# Mutating an antibody Fv against an FeS cluster biogenesis protein

A phenylalanine on a short strand marked the site on this target, an FeS cluster biogenesis domain-containing protein from Micrococcales. The site also included several leucines, a glutamine-rich loop and a few acidic side chains.

Target sequence: MLTLTENASTAVRDLTSRAGLPDSGGLRIAESEQQLGSFELALVPEAVPGDEVIDSSGATVFVSQQTSTLLSDLTLDADPSATGSPGFTLAPQQG

Starting Fv: VH: EVKLVESGGGLVKPGGSLKLSCAASGFIFRIDVMSWVRQTADKRLEWVASIFRRDVTLYSGSVKGRFTISRDIARNILYLQMSSLRSEDTAMYYCARREGINGRDSYWGQGTLVTVSA VL: DVVVTQTPLSLPVSLGDQASISCRSSQSPLDSNGKLLVEWYLQKPGQSPKLLIYKNSNRASGVPDRFSGSGSGTDFTLKISRVEAEDLGVYYCFQTNRTSFTFGGGTKLEIK

Predicted complex (target, then binder):
Amino acid sequence: MLTLTENASTAVRDLTSRAGLPDSGGLRIAESEQQLGSFELALVPEAVPGDEVIDSSGATVFVSQQTSTLLSDLTLDADPSATGSPGFTLAPQQG
Amino acid sequence: EVKLVESGGGLVKPGGSLKLSCAASGFIFRIDVMSWVRQTADKRLEWVASIFRRDVTLYSGSVKGRFTISRDIARNILYLQMSSLRSEDTAMYYCARREGINGRDSYWGQGTLVTVSA
Amino acid sequence: DVVVTQTPLSLPVSLGDQASISCRSSQSPLDSNGKLLVEWYLQKPGQSPKLLIYKNSNRASGVPDRFSGSGSGTDFTLKISRVEAEDLGVYYCFQTNRTSFTFGGGTKLEIK
């Protein structure tokens, strides 16, 4: 299962709050259909059926069912210095 | 820091074969996009091949059937096996990495020269 | 396949000028969010290409704000608001759409 750092959880909470999303909303990560090898990150008002739901410190991230296995051993991080457009990154989980 | 170092270029006769390598570090090799891009003497750039997550591969029409992209994830090495080489394949061959999560960064190595001449 | 046409081939400028480089694709390279999958690269003499702009309008890491990308449909533009000596070199546009990956022919930015 994808994990979030504290910086990533803070960034997701900030993004969803500024966007005015309902409590069911969050950041969705999916494989891009238009640019091979890329992921799409989008703020959505609710999960898509079949999404993996990750709750971390009040942050909600959705991972599309097809993408879930690719990210299951990774951690989502964010640049703590970002203020409007956080730079998300992926790193291996420790261990 | 991202590092990409190409090797294996050289002089080869038409119809010959050559295998290029790209040693990579500083990123998650298995989920980022790795590509070969070549530059001819007139400075034109041509995408050659890419390898994606789950080892999905894609080739330009000019090299399909003659070139094979592959990788060794454990060693962080990207390969390009070239066969049936033609004079038109003469170029500087770059290894390139695109970050998968945002697409925000693209890094290219310094290249390795392939010369196909009789 | 997508054909990409880039103009001009050569762009002589004075330092401090604004510069504009155009790229046209035979098909619109849209992602599912309506973003254009267009990149701009700069290759300085003796160096490999470096990414300036991704998804049409986003600056890559460390790229100065004097560089901007814009466009819609099949027409894309890179602008440099005040050309500096470090900006000289060859600029390439690049489109990525599922199975078609095409560079423009290049634009040499050079001193008058």

The structures were computed, and every binding outcome was inferred from them rather than measured. Binder residues carry HC or LC for the heavy or light chain, numbered sequentially along each, and residues without a prefix are the target's.

In the starting model, HC G100 made a backbone hydrogen bond with that phenylalanine, F39, while HC I101 lay against F39, L41, F88, T89 and L90. HC R53 and HC R54 formed salt bridges with E31, as did HC R30 with D73. The light chain met the loop around Q34 and Q35. Each variant was compared with its parent, the best design up to that point.

1. The mutation under evaluation was LC N33D, in CDR-L1, and the variant was predicted to bind about as tightly as the parent. The asparagine had only grazed E40, and the aspartate found no stable partner, as might be expected of one acid near another. The parent was kept.

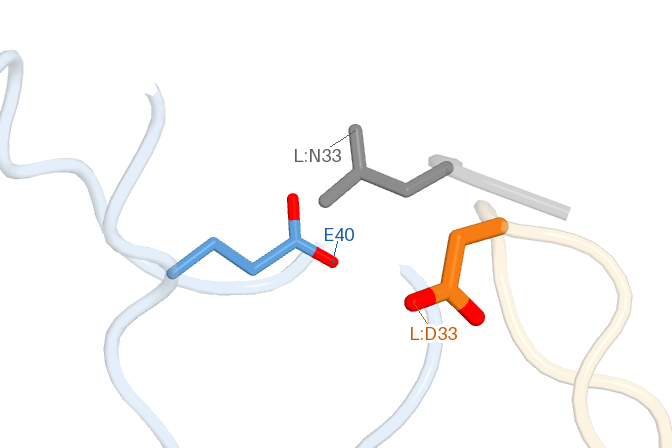
LC N33D is shown with the old side chain in gray, the new one in orange and target E40 in blue. Each close-up shows one of several predicted models, with close polar atoms joined by dashes; the discussion ignores those that don't recur across predictions.

2. For predicted binding, combining HC I31F in CDR-H1 with LC L37F in CDR-L1 was very harmful. HC I31 had lightly touched G37, L70, L74 and L90, and LC L37 had rested on Q34 and Q35. The variant could not be placed reliably on the target. Either ring may have been too bulky, but their effects could not be separated.

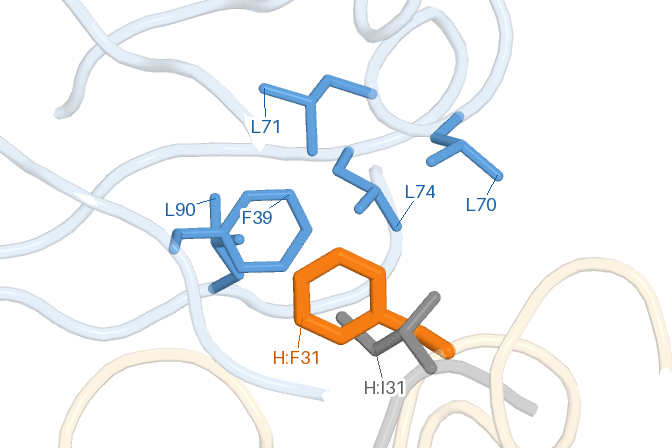
HC I31F is shown with target F39, L70, L71, L74 and L90.

3. With HC I31S, the binder was predicted to hold the target far less firmly. No dependable pose emerged, so there were no new contacts to read. The isoleucine's light contacts probably understated its role beside the target's leucines, which a small polar serine would cover poorly.

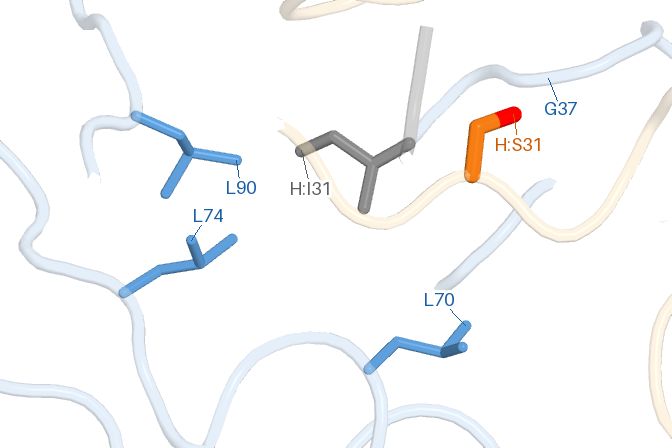
HC I31S is shown with target G37, L70, L74 and L90.

4. As for HC G103L, in CDR-H3, the variant ended up binding better in the prediction and became the parent. Glycine had made no lasting contact, whereas leucine lay against Q35 and S38, plausibly filling unused space. The loop's other contacts shifted too: HC N102 gained a backbone hydrogen bond to S38, HC R104 took over its bond to the F88 backbone, and HC I101 lost contact with F39 and L41.

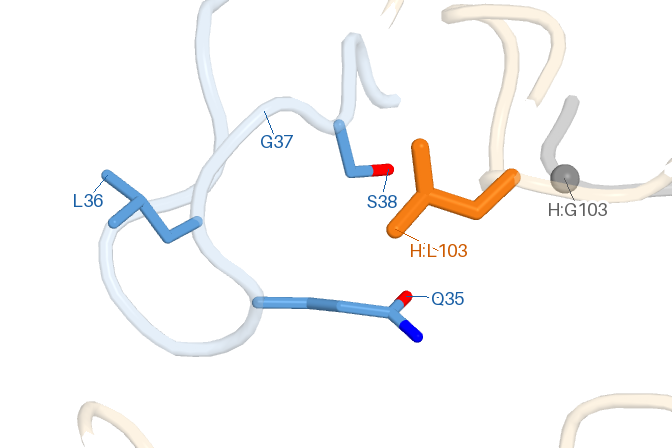
HC G103L is shown with target Q35, L36, G37 and S38.

5. The test here was HC L58T, in CDR-H2, and it gave a looser predicted binder than the parent. The leucine had nestled against L36, which the shorter, more polar threonine scarcely reached. Losing that hydrophobic contact seemed to outweigh the return of HC I101 to F39 and L41.

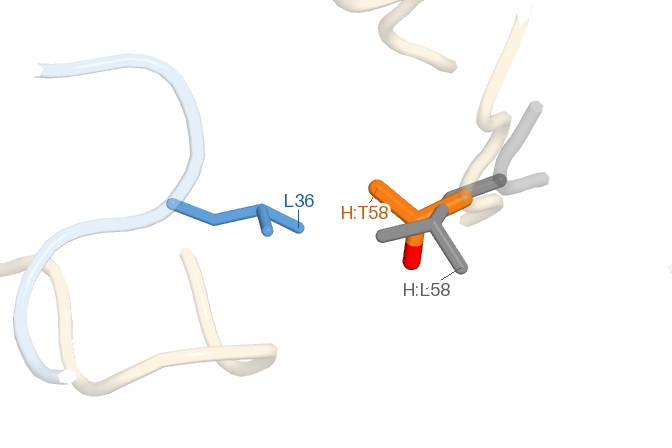
HC L58T is shown with target L36.

6. For computed binding, HC G100A in CDR-H3 was beneficial, and it was carried forward. Alanine kept the backbone hydrogen bond with F39 and added packing against the same residue. The gain probably came from burying a methyl group there, perhaps helped by a stiffer loop.

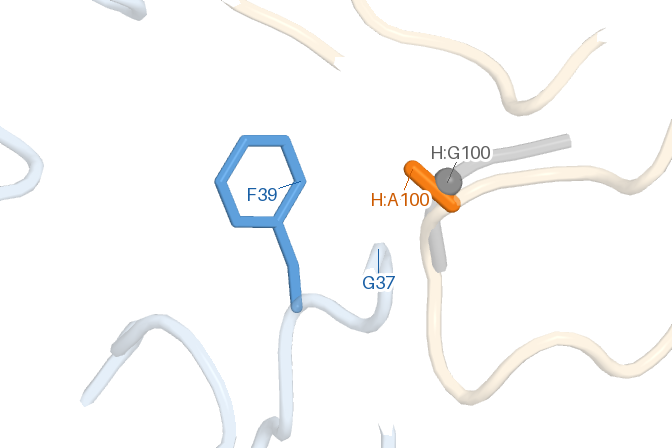
HC G100A is shown with target G37 and F39.

7. With HC A100D at that same position, the modelled binder held the target much less firmly. Aspartate preserved both the backbone bond and the packing with F39, although HC N102 lost its own backbone bond to that residue. The likeliest cost was placing a charge in hydrophobic surroundings without a compensating partner.

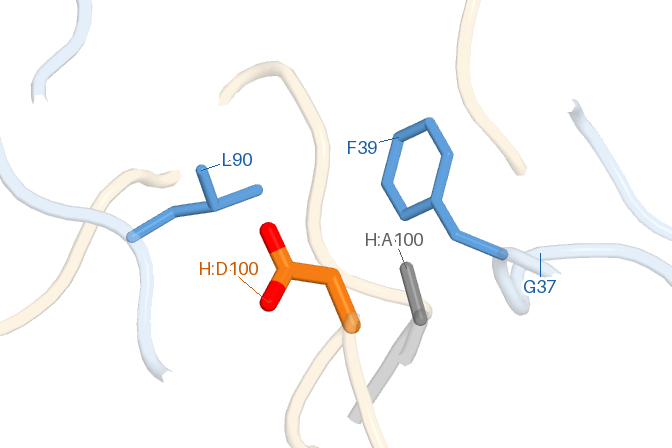
HC A100D is shown with target G37, F39 and L90.

8. As for LC S32W, in CDR-L1, predicted binding ended up far worse. Tryptophan leaned on Q34 just as serine had, while HC L103 lost its contact with Q35. The large ring may have crowded this polar loop, but the contacts did not explain so large a drop.

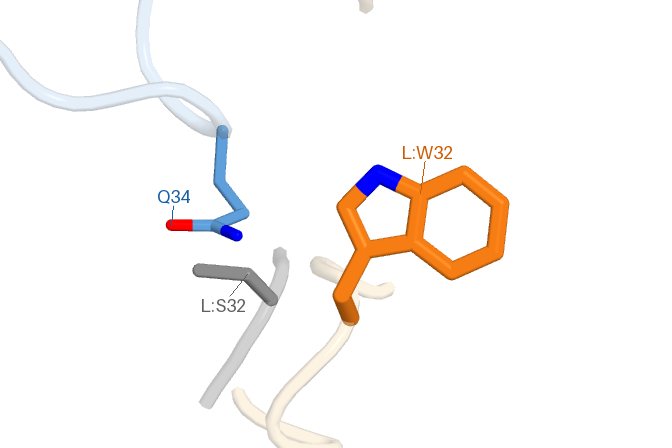
LC S32W is shown with target Q34.

9. Next under evaluation was HC R54G, in CDR-H2, and the result was a looser predicted binder. Arginine had formed a salt bridge with E31, hydrogen-bonded to the Q66 backbone and lain along L70. Glycine supplied none of these, which probably accounted for the loss.

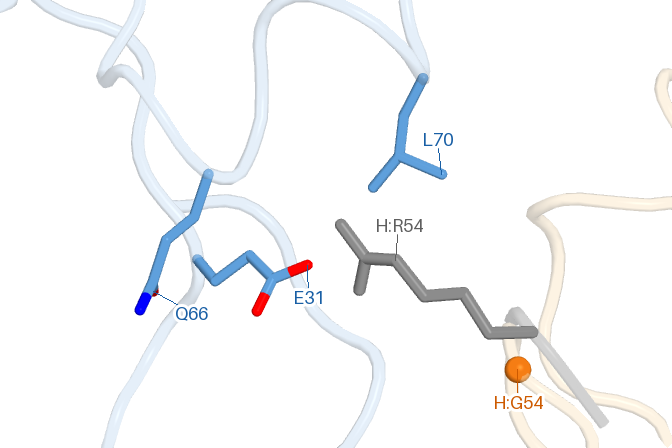
HC R54G is shown with target E31, Q66 and L70.

10. For modelled binding, pairing HC I31L in CDR-H1 with HC N102R in CDR-H3 was very harmful. In this parent HC I31 rested on F39, whereas leucine only brushed it and its surroundings. HC R102 touched G87 but lacked the asparagine's backbone bond with F39. A poorer hold on F39 was a plausible cause, though neither mutation could be blamed alone.

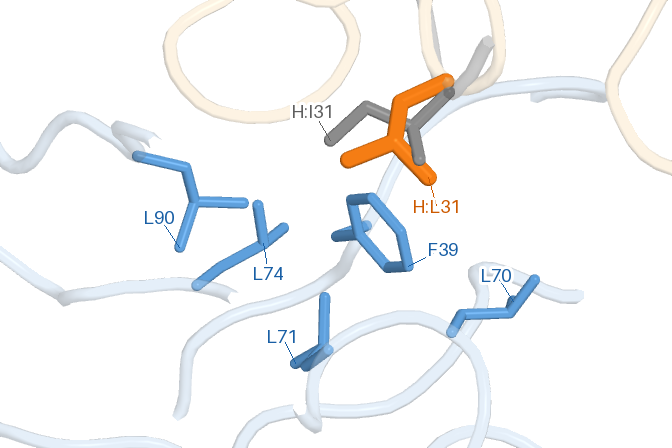
HC I31L is shown with target F39, L70, L71, L74 and L90.

11. With HC A100L, in CDR-H3, the binder was expected to hold the target about as firmly as before. Leucine retained both interactions with F39 and also reached L90, without a clear benefit, so alanine stayed. There was apparently room here, suggesting that aspartate's problem had been charge rather than size.

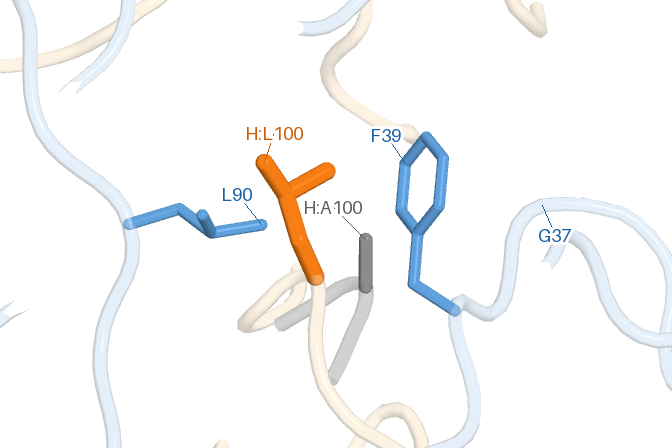
HC A100L is shown with target G37, F39 and L90.

12. As for HC V33T in CDR-H1 together with HC R53M in CDR-H2, the variant was predicted to bind better and became the parent. Threonine replaced valine's packing against G37 with a hydrogen bond to its backbone. Methionine kept arginine's packing against E31, G37, F39 and L70 but gave up the E31 salt bridge and a bond to the G37 backbone. The two may have been complementary, one supplying the hydrogen bond and the other an uncharged surface, but neither was tested alone.

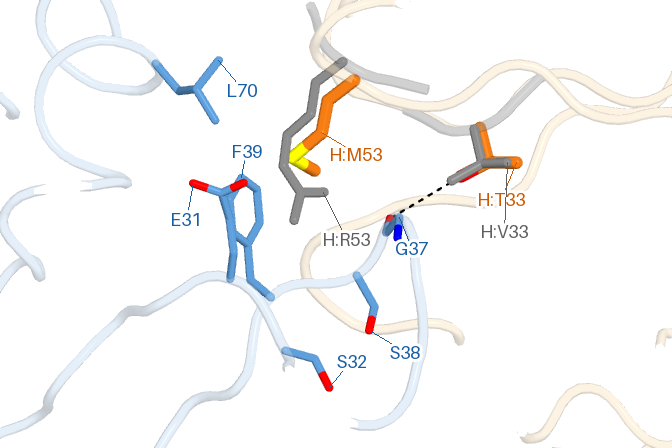
HC R53M and HC V33T are shown with target E31, S32, G37, S38, F39 and L70.

13. HC I31L and HC N102R were evaluated together on this new parent, and they yielded a looser predicted binder. This time leucine packed against both F39 and L70, where isoleucine had engaged F39. Arginine lay on T89, where asparagine had skimmed G87 and F88. These apparently fuller contacts did not explain the decline.

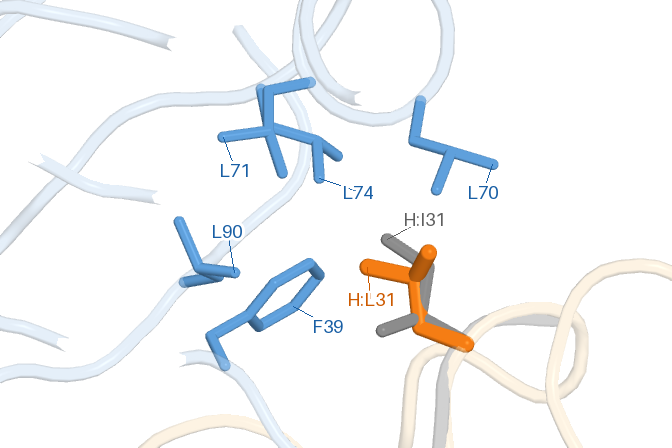
HC I31L is shown with target F39, L70, L71, L74 and L90.

14. For predicted binding, HC V56K in CDR-H2 was of little consequence, and it was not kept. Lysine settled against L36, which valine had hardly reached. Any gain from its longer aliphatic chain may have been offset by the cost of ordering a flexible, charged residue.

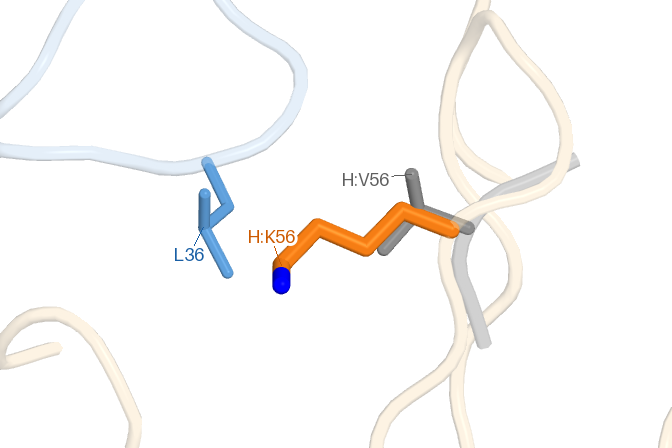
HC V56K is shown with target L36.

15. With HC R54Y, in CDR-H2, the binder's computed hold on the target was far weaker. Tyrosine kept the contacts with Q66 and L70, but met E31 through a hydrogen bond and packing instead of a salt bridge. Elsewhere, LC N33 lost a hydrogen bond to E40. Taken with the glycine variant, this suggested that the positive charge mattered, perhaps more so once HC R53 was gone.

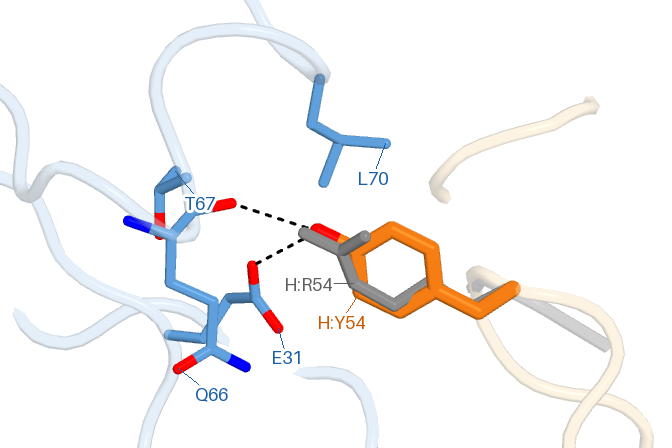
HC R54Y is shown with target E31, Q66, T67 and L70.

16. As for HC L103I with HC R104S, both in CDR-H3, the variant was predicted to bind about as well as the parent, which was retained. Isoleucine only brushed Q35 and S38, where leucine had packed against S38, and serine lost arginine's faint contact with G87. These modest losses appeared tolerable, at least in combination.

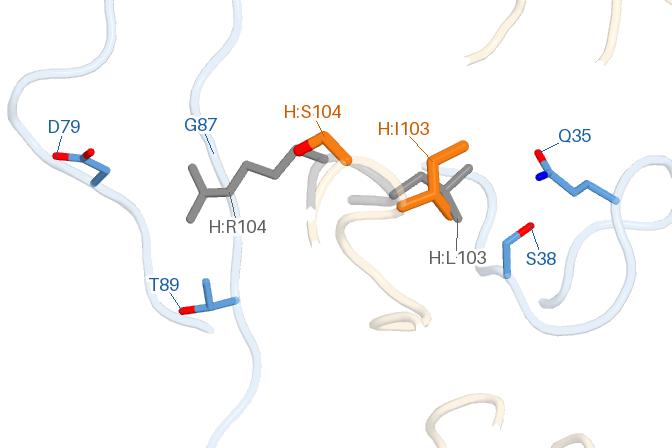
HC L103I and HC R104S are shown with target Q35, S38, D79, G87 and T89.

The best design overall was variant 12, carrying HC V33T, HC R53M, HC G100A and HC G103L with an unchanged light chain. It was predicted to bind far better than the starting Fv, although confidence in its modelled interface was only moderate.

Final Fv: VH: EVKLVESGGGLVKPGGSLKLSCAASGFIFRIDTMSWVRQTADKRLEWVASIFMRDVTLYSGSVKGRFTISRDIARNILYLQMSSLRSEDTAMYYCARREAINLRDSYWGQGTLVTVSA VL: DVVVTQTPLSLPVSLGDQASISCRSSQSPLDSNGKLLVEWYLQKPGQSPKLLIYKNSNRASGVPDRFSGSGSGTDFTLKISRVEAEDLGVYYCFQTNRTSFTFGGGTKLEIK

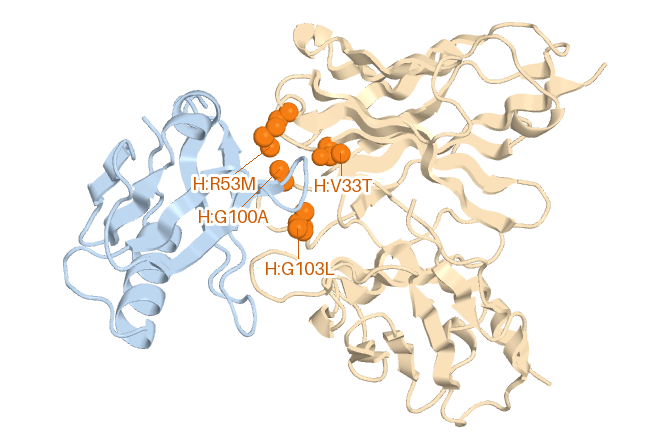
The final complex is shown with the target in pale blue, the binder in pale orange and the side chains that differ from the start as orange spheres.

The predictions favored a binder that bonded to the backbone of G37 and F39 and covered the neighboring hydrophobic surface. That meant a nonpolar residue at HC 100, where alanine sufficed, an aliphatic one at HC 103, isoleucine at HC 31 and leucine at HC 58 against L36. HC T33 and HC M53 were favored as a pair, and HC 54 did best as an arginine facing E31. HC I28, HC F52 and HC I101 supplied further packing and HC R30 a salt bridge, though none was varied.

The predictions disfavored an acid at HC 100, small polar residues at HC 31 or HC 58, tryptophan at LC 32, removal of the HC R54 charge, and the pairs HC I31L with HC N102R and HC I31F with LC L37F. Extra contacts alone were an unreliable guide to better predicted binding.